The starting design is a 67-residue helical minibinder that finds no well-defined position on its target, a DUF4369 domain-containing protein from Bacteroides. All structures and binding outcomes described here are computed predictions, and none has been measured.

Target sequence: MKYKSVLLIAVFVCIAQLFYGQERYTIRGEFPDHSLDNEYVLLYDRSALQGESERLKEAFIDSILVVDKVFHYEGTIDRKPFLASIYCSKGRHLKYSTTFIIEPGNVRIRITDWENEGDVLGTPINDDYNTYIIERGKQIGGRRSLKTGRGEIKKVVLIREMINTYLSKMRTNTLKKADLDF

Starting binder sequence: DEEEMKKLMEKYKKEFEEKMKNFKGSPEDKKMLEEMFKDFVENGEFSSEEEMFDAYIPIMVHVLALQ

Predicted complex (target, then binder):
Amino acid sequence: MKYKSVLLIAVFVCIAQLFYGQERYTIRGEFPDHSLDNEYVLLYDRSALQGESERLKEAFIDSILVVDKVFHYEGTIDRKPFLASIYCSKGRHLKYSTTFIIEPGNVRIRITDWENEGDVLGTPINDDYNTYIIERGKQIGGRRSLKTGRGEIKKVVLIREMINTYLSKMRTNTLKKADLDF
Amino acid sequence: DEEEMKKLMEKYKKEFEEKMKNFKGSPEDKKMLEEMFKDFVENGEFSSEEEMFDAYIPIMVHVLALQ
């Protein structure tokens, strides 16, 4: 093997490593039936929206085709975990939406029926949030609601601290009535 | 709360009306968008501002796509 070729390969590898400072994430979702096949799931950086529809173009990340009940997306992230939203419509009707955290790793979204928000799993903050919602539901005896669960995830770090505190008290059987208020 | 929800809905009504006044798409598409928004206002059941926003966003996506 010529050492010029080895040197060229080595330079190429070094240059490629300079571009690999970004981390990767995936999103895979599965709907409960085929009603959204061939529709697009629209993915937005919810933090960039700042509650203003005028920011739609700058907050837009991508559109993701639904195939055989499934959608799959691969992206990169070079910042702290952030809040993301997806929307999927059928015709003029919003059929599904949810908000979750984008962070490095493989995010999985499973919707078992159309009356529930579904589970968002596969990455640390999403796992903790999902556990929090399930355990809170057991304590208050009701279904999780978008208001009680999603309304409180505006600050990713604060929400994670709240979830960890709640789960710790559950494990040590020291949960108090005040801990159930949002 | 209910007061903040009412203010947000009024904001969306003004924003949508302004977009329809300057709408550059077909009259047929304009009528469809107005029906979508009417349904949002009249039949929407929202327990939070975030829920209302999430229902409004698809309408604005259609406004952008159809003009």
């Amino acid at each position: 093997m010529k050492y010029k070729s080895v040197l060229l390969i080595a330079v190429f590898v070094c240059i490629a490593q300079l571009f690999y400072g970004q981390e990767r994430y995936t999103i895979r979702g599965e709907f409960p039936d085929h009603s959204l096949d061939n529709e697009y799931v629209l993915l937005y950086d919810r933090s960039a929206l700042q509650g203003e529809s005028e920011r739609l173009k700058e907050a837009f990340i991508d559109s993701i085709l639904v195939v055989d009940k499934v959608f799959h997306y691969e992206g990169t992230i070079d910042r702290k975990p952030f809040l993301a939203s997806i929307y999927c419509s059928k015709g003029r009707h919003l059929k599904y939406s949810t908000t979750f955290i984008i962070e490095p790793g493989n995010v999985r979204i499973r919707i078992t029926d159309w009356e529930n928000e579904g589970d968002v799993l596969g990455t640390p903050i999403n796992d903790d949030y999902n556990t929090y919602i399930i355990e809170r539901g057991k304590q208050i005896g009701g279904r999780r609601s978008l208001k009680t669960g999603r309304g409180e995830i505006k600050k990713v770090v604060l929400i994670r601290e709240m979830i960890n505190t709640y789960l710790s008290k559950m494990r040590t059987n020291t949960l108090k009535k005040a801990d159930l208020d949002f | 709360d209910e007061e903040e929800m009412k203010k947000l809905m009024e904001k969306y009504k003004k924003e949508f009306e302004e977009k329809m006044k300057n709408f550059k798409g077909s009259p047929e598409d304009k009528k469809m968008l107005e029906e979508m928004f009417k349904d949002f206002v009249e039949n929407g059941e929202f327990s939070s501002e975030e829920e209302m926003f999430d229902a409004y966003i698809p309408i604005m996506v259609h406004v952008l796509a159809l003009q």

Each mutant is built from, and compared with, the best design so far, called the reference.

The first mutant, Met32Tyr + His62Leu, changes binder helices 2 and 3, where neither original residue has contacts that can be assigned. It is predicted to bind better and becomes the reference. Tyr32 lies against target Arg92 and His93 and hydrogen-bonds to His93, while Leu62 only grazes target Ser89, Arg92 and Leu94. An aromatic ring with a polar tip plausibly suits this polar patch, but neither mutation is tested alone, so neither can take the credit.

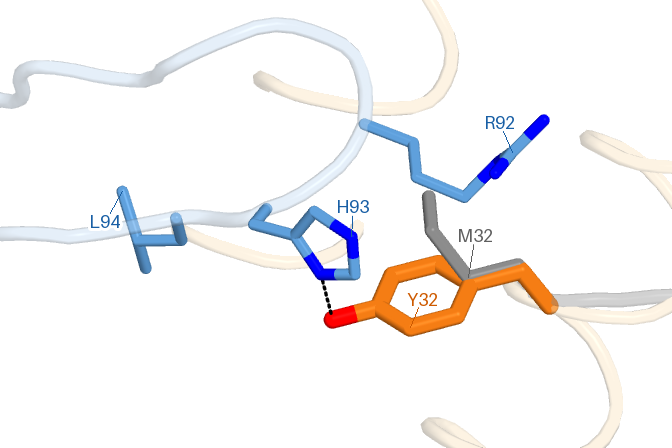
Met32Tyr beside target Arg92, His93 and Leu94, with the old side chain overlaid in gray, the new one in orange and target residues in blue. The close-ups each come from a single predicted structure, whose polar contacts are dashed; the text counts only contacts that most of the models share.

Glu50Asp shortens a helix 3 side chain that forms a salt bridge with target Arg46. The mutant is far inferior by the score and no longer settles in a defined position. Aspartate keeps the charge but is one methylene shorter, so reach may matter here.

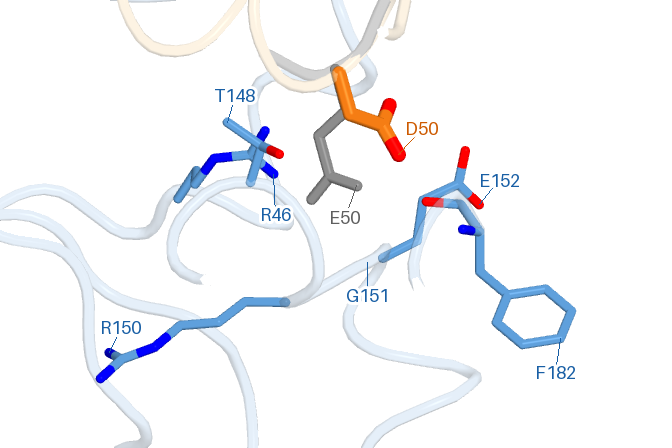
Glu50Asp with nearby target residues, including Arg46, Arg150 and Glu152.

In helix 1, Lys11Met replaces the lysine that pairs with target Glu52. The change is computed to be strongly unfavorable, and the binder's placement becomes uncertain. Methionine is similarly long and flexible but uncharged, which points to the lost salt bridge as the cause.

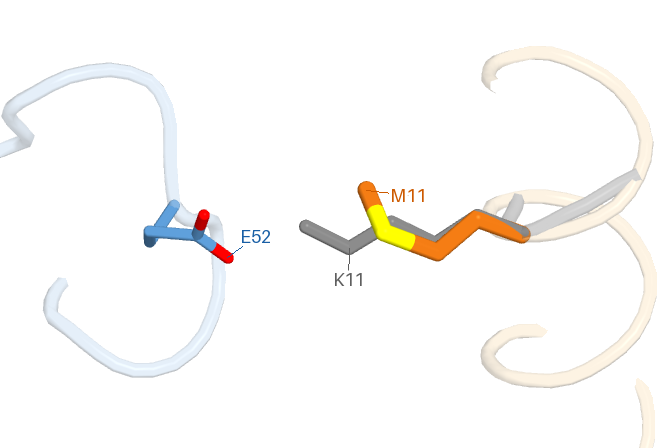
Lys11Met next to target Glu52.

Lys11Asn offers the same target glutamate a short, polar amide. This mutant is predicted to bind worse, again without a reliable binding mode. The ability to donate a hydrogen bond apparently does not make up for lysine's charge and length.

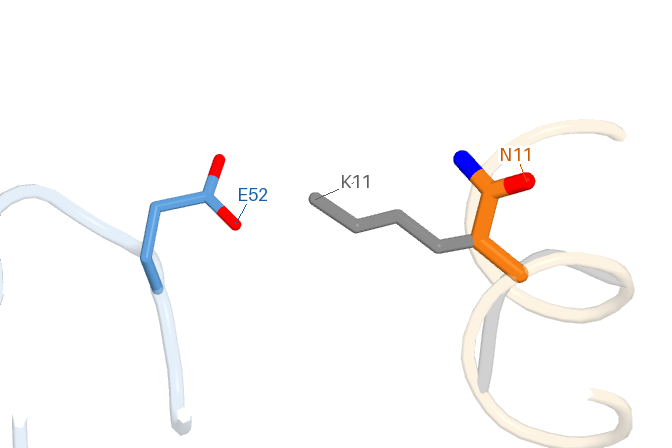
Target Glu52 and the Lys11Asn mutation.

Lys11His exchanges the partner of target Glu52 for an imidazole ring. It is predicted to be highly deleterious, and the complex is poorly defined. Histidine is mostly uncharged at neutral pH, so all three replacements fit a need for a positive charge, although the contacts do not explain why asparagine costs least. Lys11 stays.

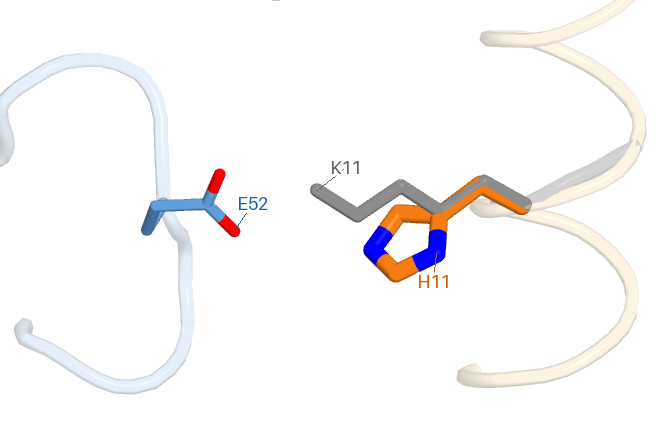
Lys11His shown with target Glu52.

Ile57Arg alters a helix 3 residue nestled among target Leu49, Ser53, Leu56 and Tyr87. Predicted binding is much worse, and no dependable arrangement of the two chains remains. This largely nonpolar patch probably accommodates a compact hydrocarbon more easily than a long side chain whose charge needs water or an acidic partner.

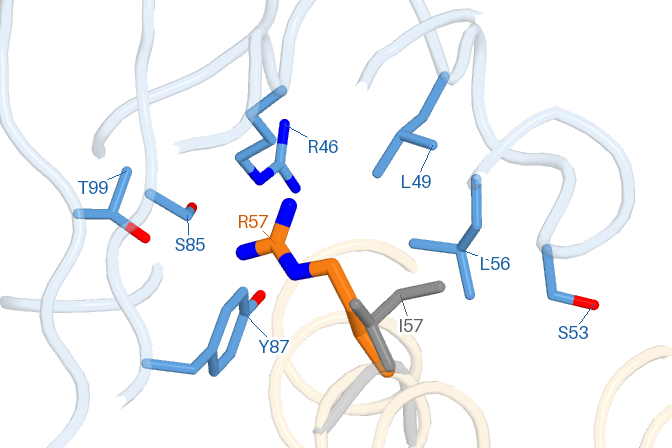
Ile57Arg among target residues including Leu49, Ser53, Leu56 and Tyr87.

Tyr32Phe removes the hydroxyl from the ring that rests on target Arg92 and His93. By the score, the mutant is far inferior, and it cannot be placed with confidence. Because the ring is retained, the result suggests that tyrosine's hydrogen bond to His93 matters in addition to its packing.

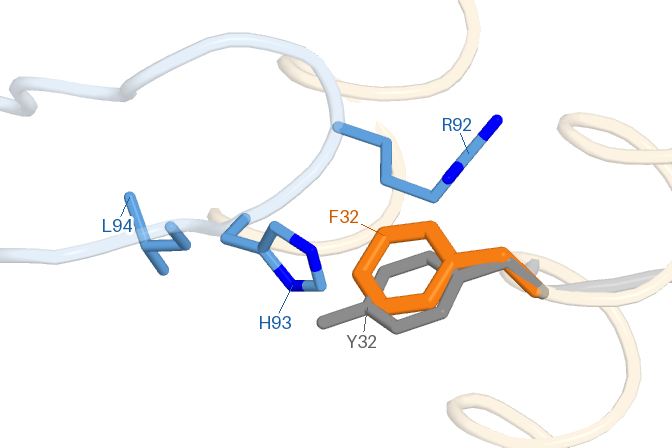
Tyr32Phe alongside target Arg92, His93 and Leu94.

Ser48Ala changes a residue in the loop before helix 3 that has no consistent contact with the target. It is computed to be very unfavorable, leaving the binding mode unresolved. Interface contacts do not explain this. Serine often caps the start of a helix, so its hydroxyl may support the binder's own structure.

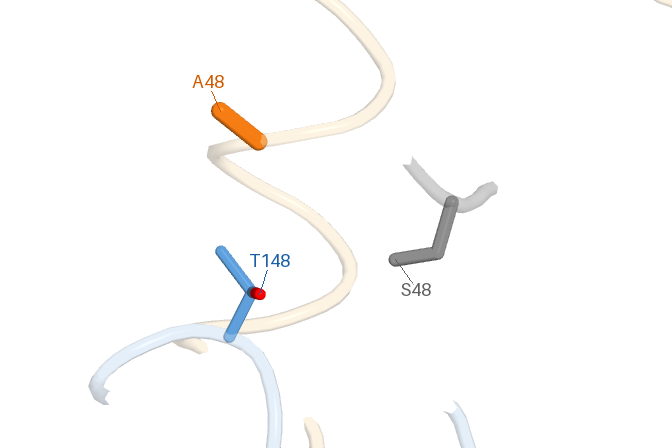
Ser48Ala in the vicinity of target Thr148.

Ala65Met lengthens a side chain near the end of helix 3, also without a stable target contact. The mutant is predicted to bind far better and becomes the reference. Met65 reaches Leu42 and Ser89 on the target's strands, and the binder shifts, bringing its Asp54 against target Val156 and its Ala55 against target Ile153. The flexible, nonpolar side chain probably fills space that alanine leaves open, and the repositioning may add to the gain.

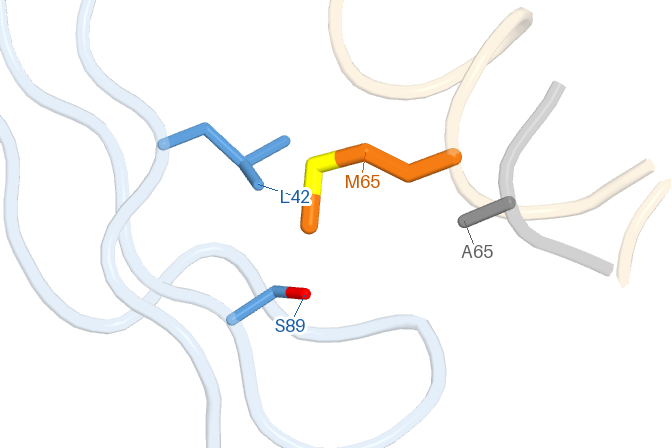
Ala65Met with target Leu42 and Ser89.

Glu50Trp puts a large indole in place of the glutamate, which in the shifted reference lies against target Arg160. The mutation is predicted to be strongly deleterious, and the binder loses its defined placement. Taken with Glu50Asp, this suggests that the position needs both negative charge and sufficient reach toward the target's arginines, though tryptophan's bulk may also interfere.

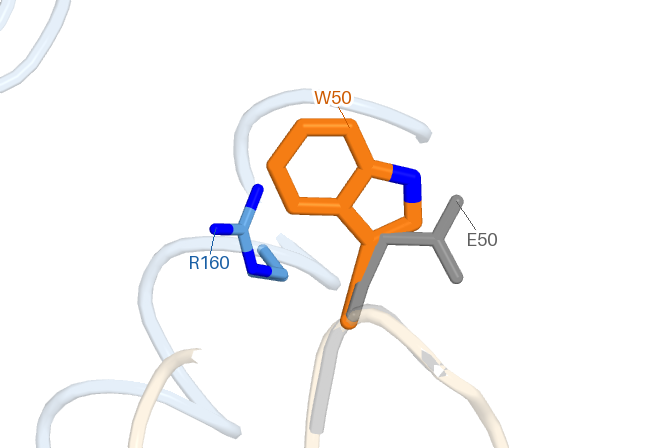
Glu50Trp near target Arg160.

Tyr32His + Glu51Leu changes both the ring that meets target Arg92 and His93 and a helix 3 glutamate that touches target Val157. The pair is computed to be highly unfavorable and yields no trustworthy complex. Histidine has less reach than tyrosine, and leucine removes a charge near a basic stretch of the target. Either or both could be responsible.

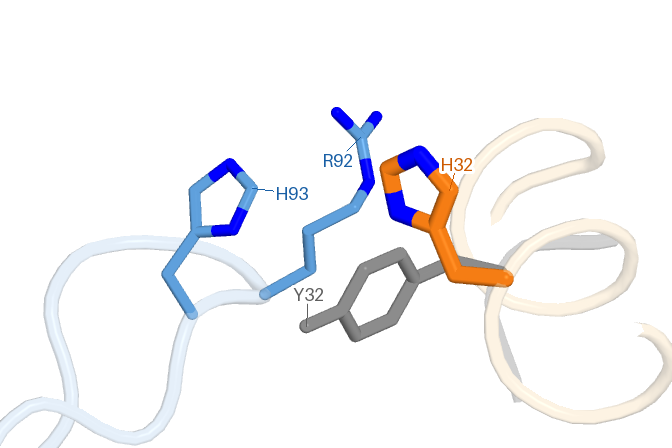
The Tyr32His mutation of the double mutant, with target Arg92 and His93.

Phe53His makes a helix 3 ring smaller and more polar where it covers target Leu49, Gly51 and Glu52. The mutant is predicted to bind much worse, and its position on the target is uncertain. A plain phenyl ring likely matches the leucine and the flat backbone around the glycine better than imidazole does.

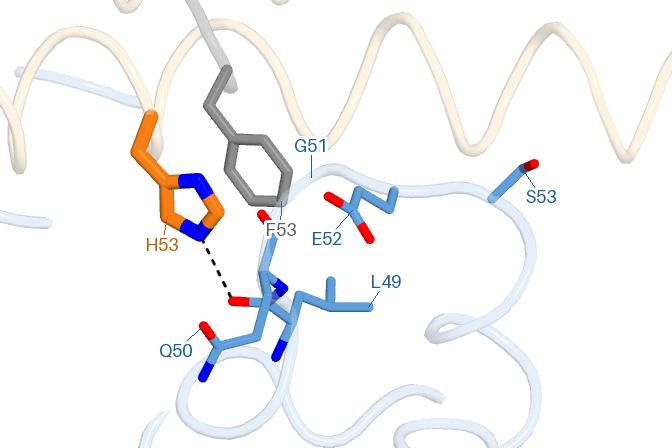
Phe53His beside the target stretch from Leu49 to Ser53.

Phe53Trp instead enlarges the ring over that same stretch. It proves far inferior by the score, with no clear binding mode. Since both a smaller and a larger ring fare poorly, the site seems to select for phenylalanine's shape and nonpolar character, and aromaticity alone appears insufficient.

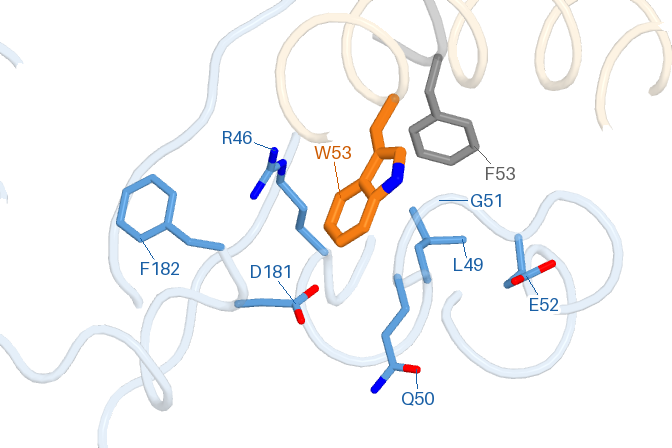
Phe53Trp with target residues including Arg46, Leu49, Gly51 and Glu52.

Ser47Glu adds a negative charge to the loop before helix 3, at a position with no persistent target contact. The mutation is predicted to be beneficial and is carried forward. Glu47 makes no lasting contact either, but binder Glu50 now touches target Val156, while binder Ala55 leaves target Ile153. The benefit may be indirect, through loop geometry or long-range attraction to basic target residues, and the contacts do not settle the cause.

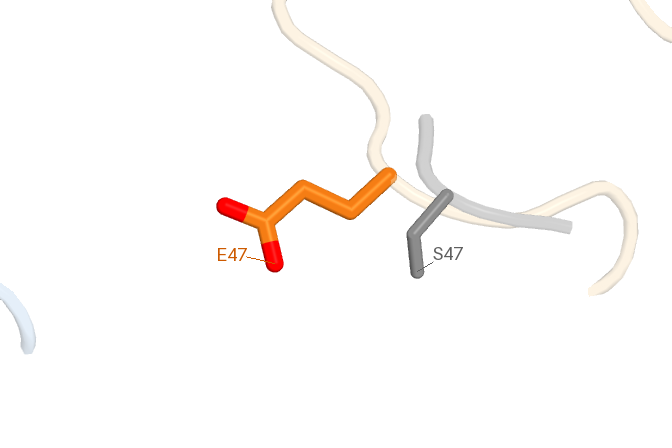
Ser47Glu, with no target residue close enough to be drawn.

Pro58Lys replaces a proline within helix 3 that rests against target Tyr87. This mutant is superior by the score and takes over as the reference. Lys58 keeps the Tyr87 contact and extends to target Leu94, and binder Leu62 now packs against target Arg92. Lysine forms no salt bridge here, so the gain may come from its long hydrocarbon stem, or from restoring the backbone hydrogen bond that proline cannot donate in a helix.

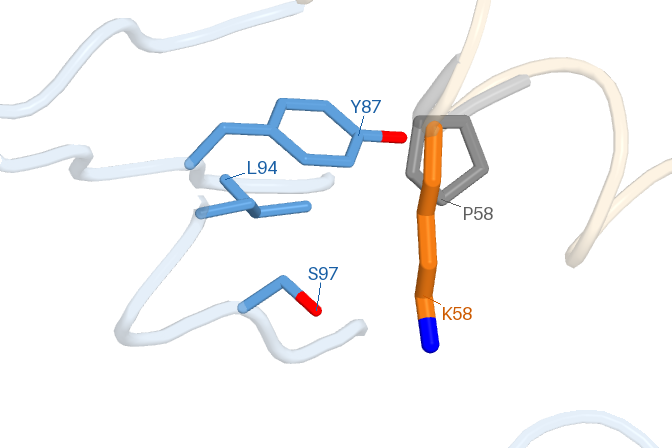
Pro58Lys next to target Tyr87, Leu94 and Ser97.

Phe53Trp is tried again in this updated reference, where the phenylalanine still covers target Leu49, Gly51 and Glu52. It is predicted to bind far worse. This time the binder stays in a defined position, and Trp53 keeps those contacts while also touching target Ser53. The contacts alone do not explain the loss, but the larger ring may fit awkwardly even as it touches more of the target.

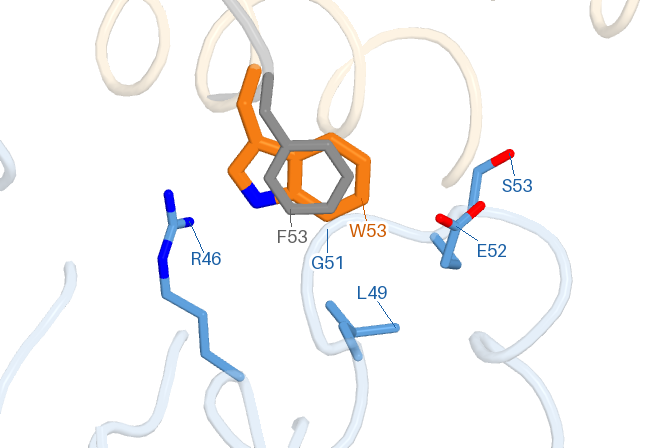
Phe53Trp with target Arg46, Leu49, Gly51, Glu52 and Ser53.

The best design overall is Met32Tyr + Ser47Glu + Pro58Lys + His62Leu + Ala65Met. It is predicted to bind far better than the starting design, and its interface is modelled with confidence.

Final binder sequence: DEEEMKKLMEKYKKEFEEKMKNFKGSPEDKKYLEEMFKDFVENGEFESEEEMFDAYIKIMVLVLMLQ

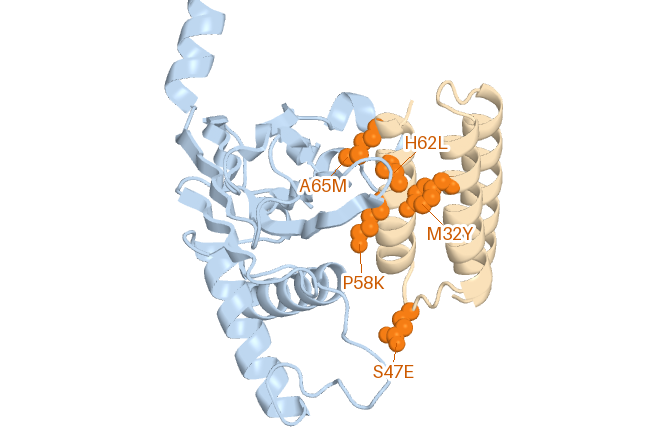
The whole final complex, with the target in pale blue, the binder in pale orange and the side chains that differ from the start as orange spheres.

For this target, the predictions favor a binder whose helix 3 presents a mostly nonpolar face. Phe53 covers target Leu49, Gly51 and Glu52, while Ile57, Val61 and Leu64 gather around target Leu56, and Tyr56 and Met60 meet target Ser53. Long, flexible side chains suit the positions facing the target's strands: Met65 reaches Leu42 and Ser89, and Lys58 lies along Tyr87 and Leu94.

Around that face, the models favor well-matched polar groups. Binder Lys11, Asp29, Glu50 and Asp54 form salt bridges with target Glu52, Arg92, Arg160 and Arg46, respectively, although Asp29 and Asp54 are not tested by mutation. Position 32 calls for tyrosine, which hydrogen-bonds to target His93 and the backbone of Arg92. In the binder's loop, glutamate is preferred at 47 and serine at 48, despite their lack of steady contacts.

The changes to avoid, according to the predictions, are removing the charge at 11, shortening Glu50 or making it a bulky aromatic, putting a charge into the nonpolar patch at 57, dropping the hydroxyl at 32 or 48, and exchanging Phe53 for a larger or more polar ring.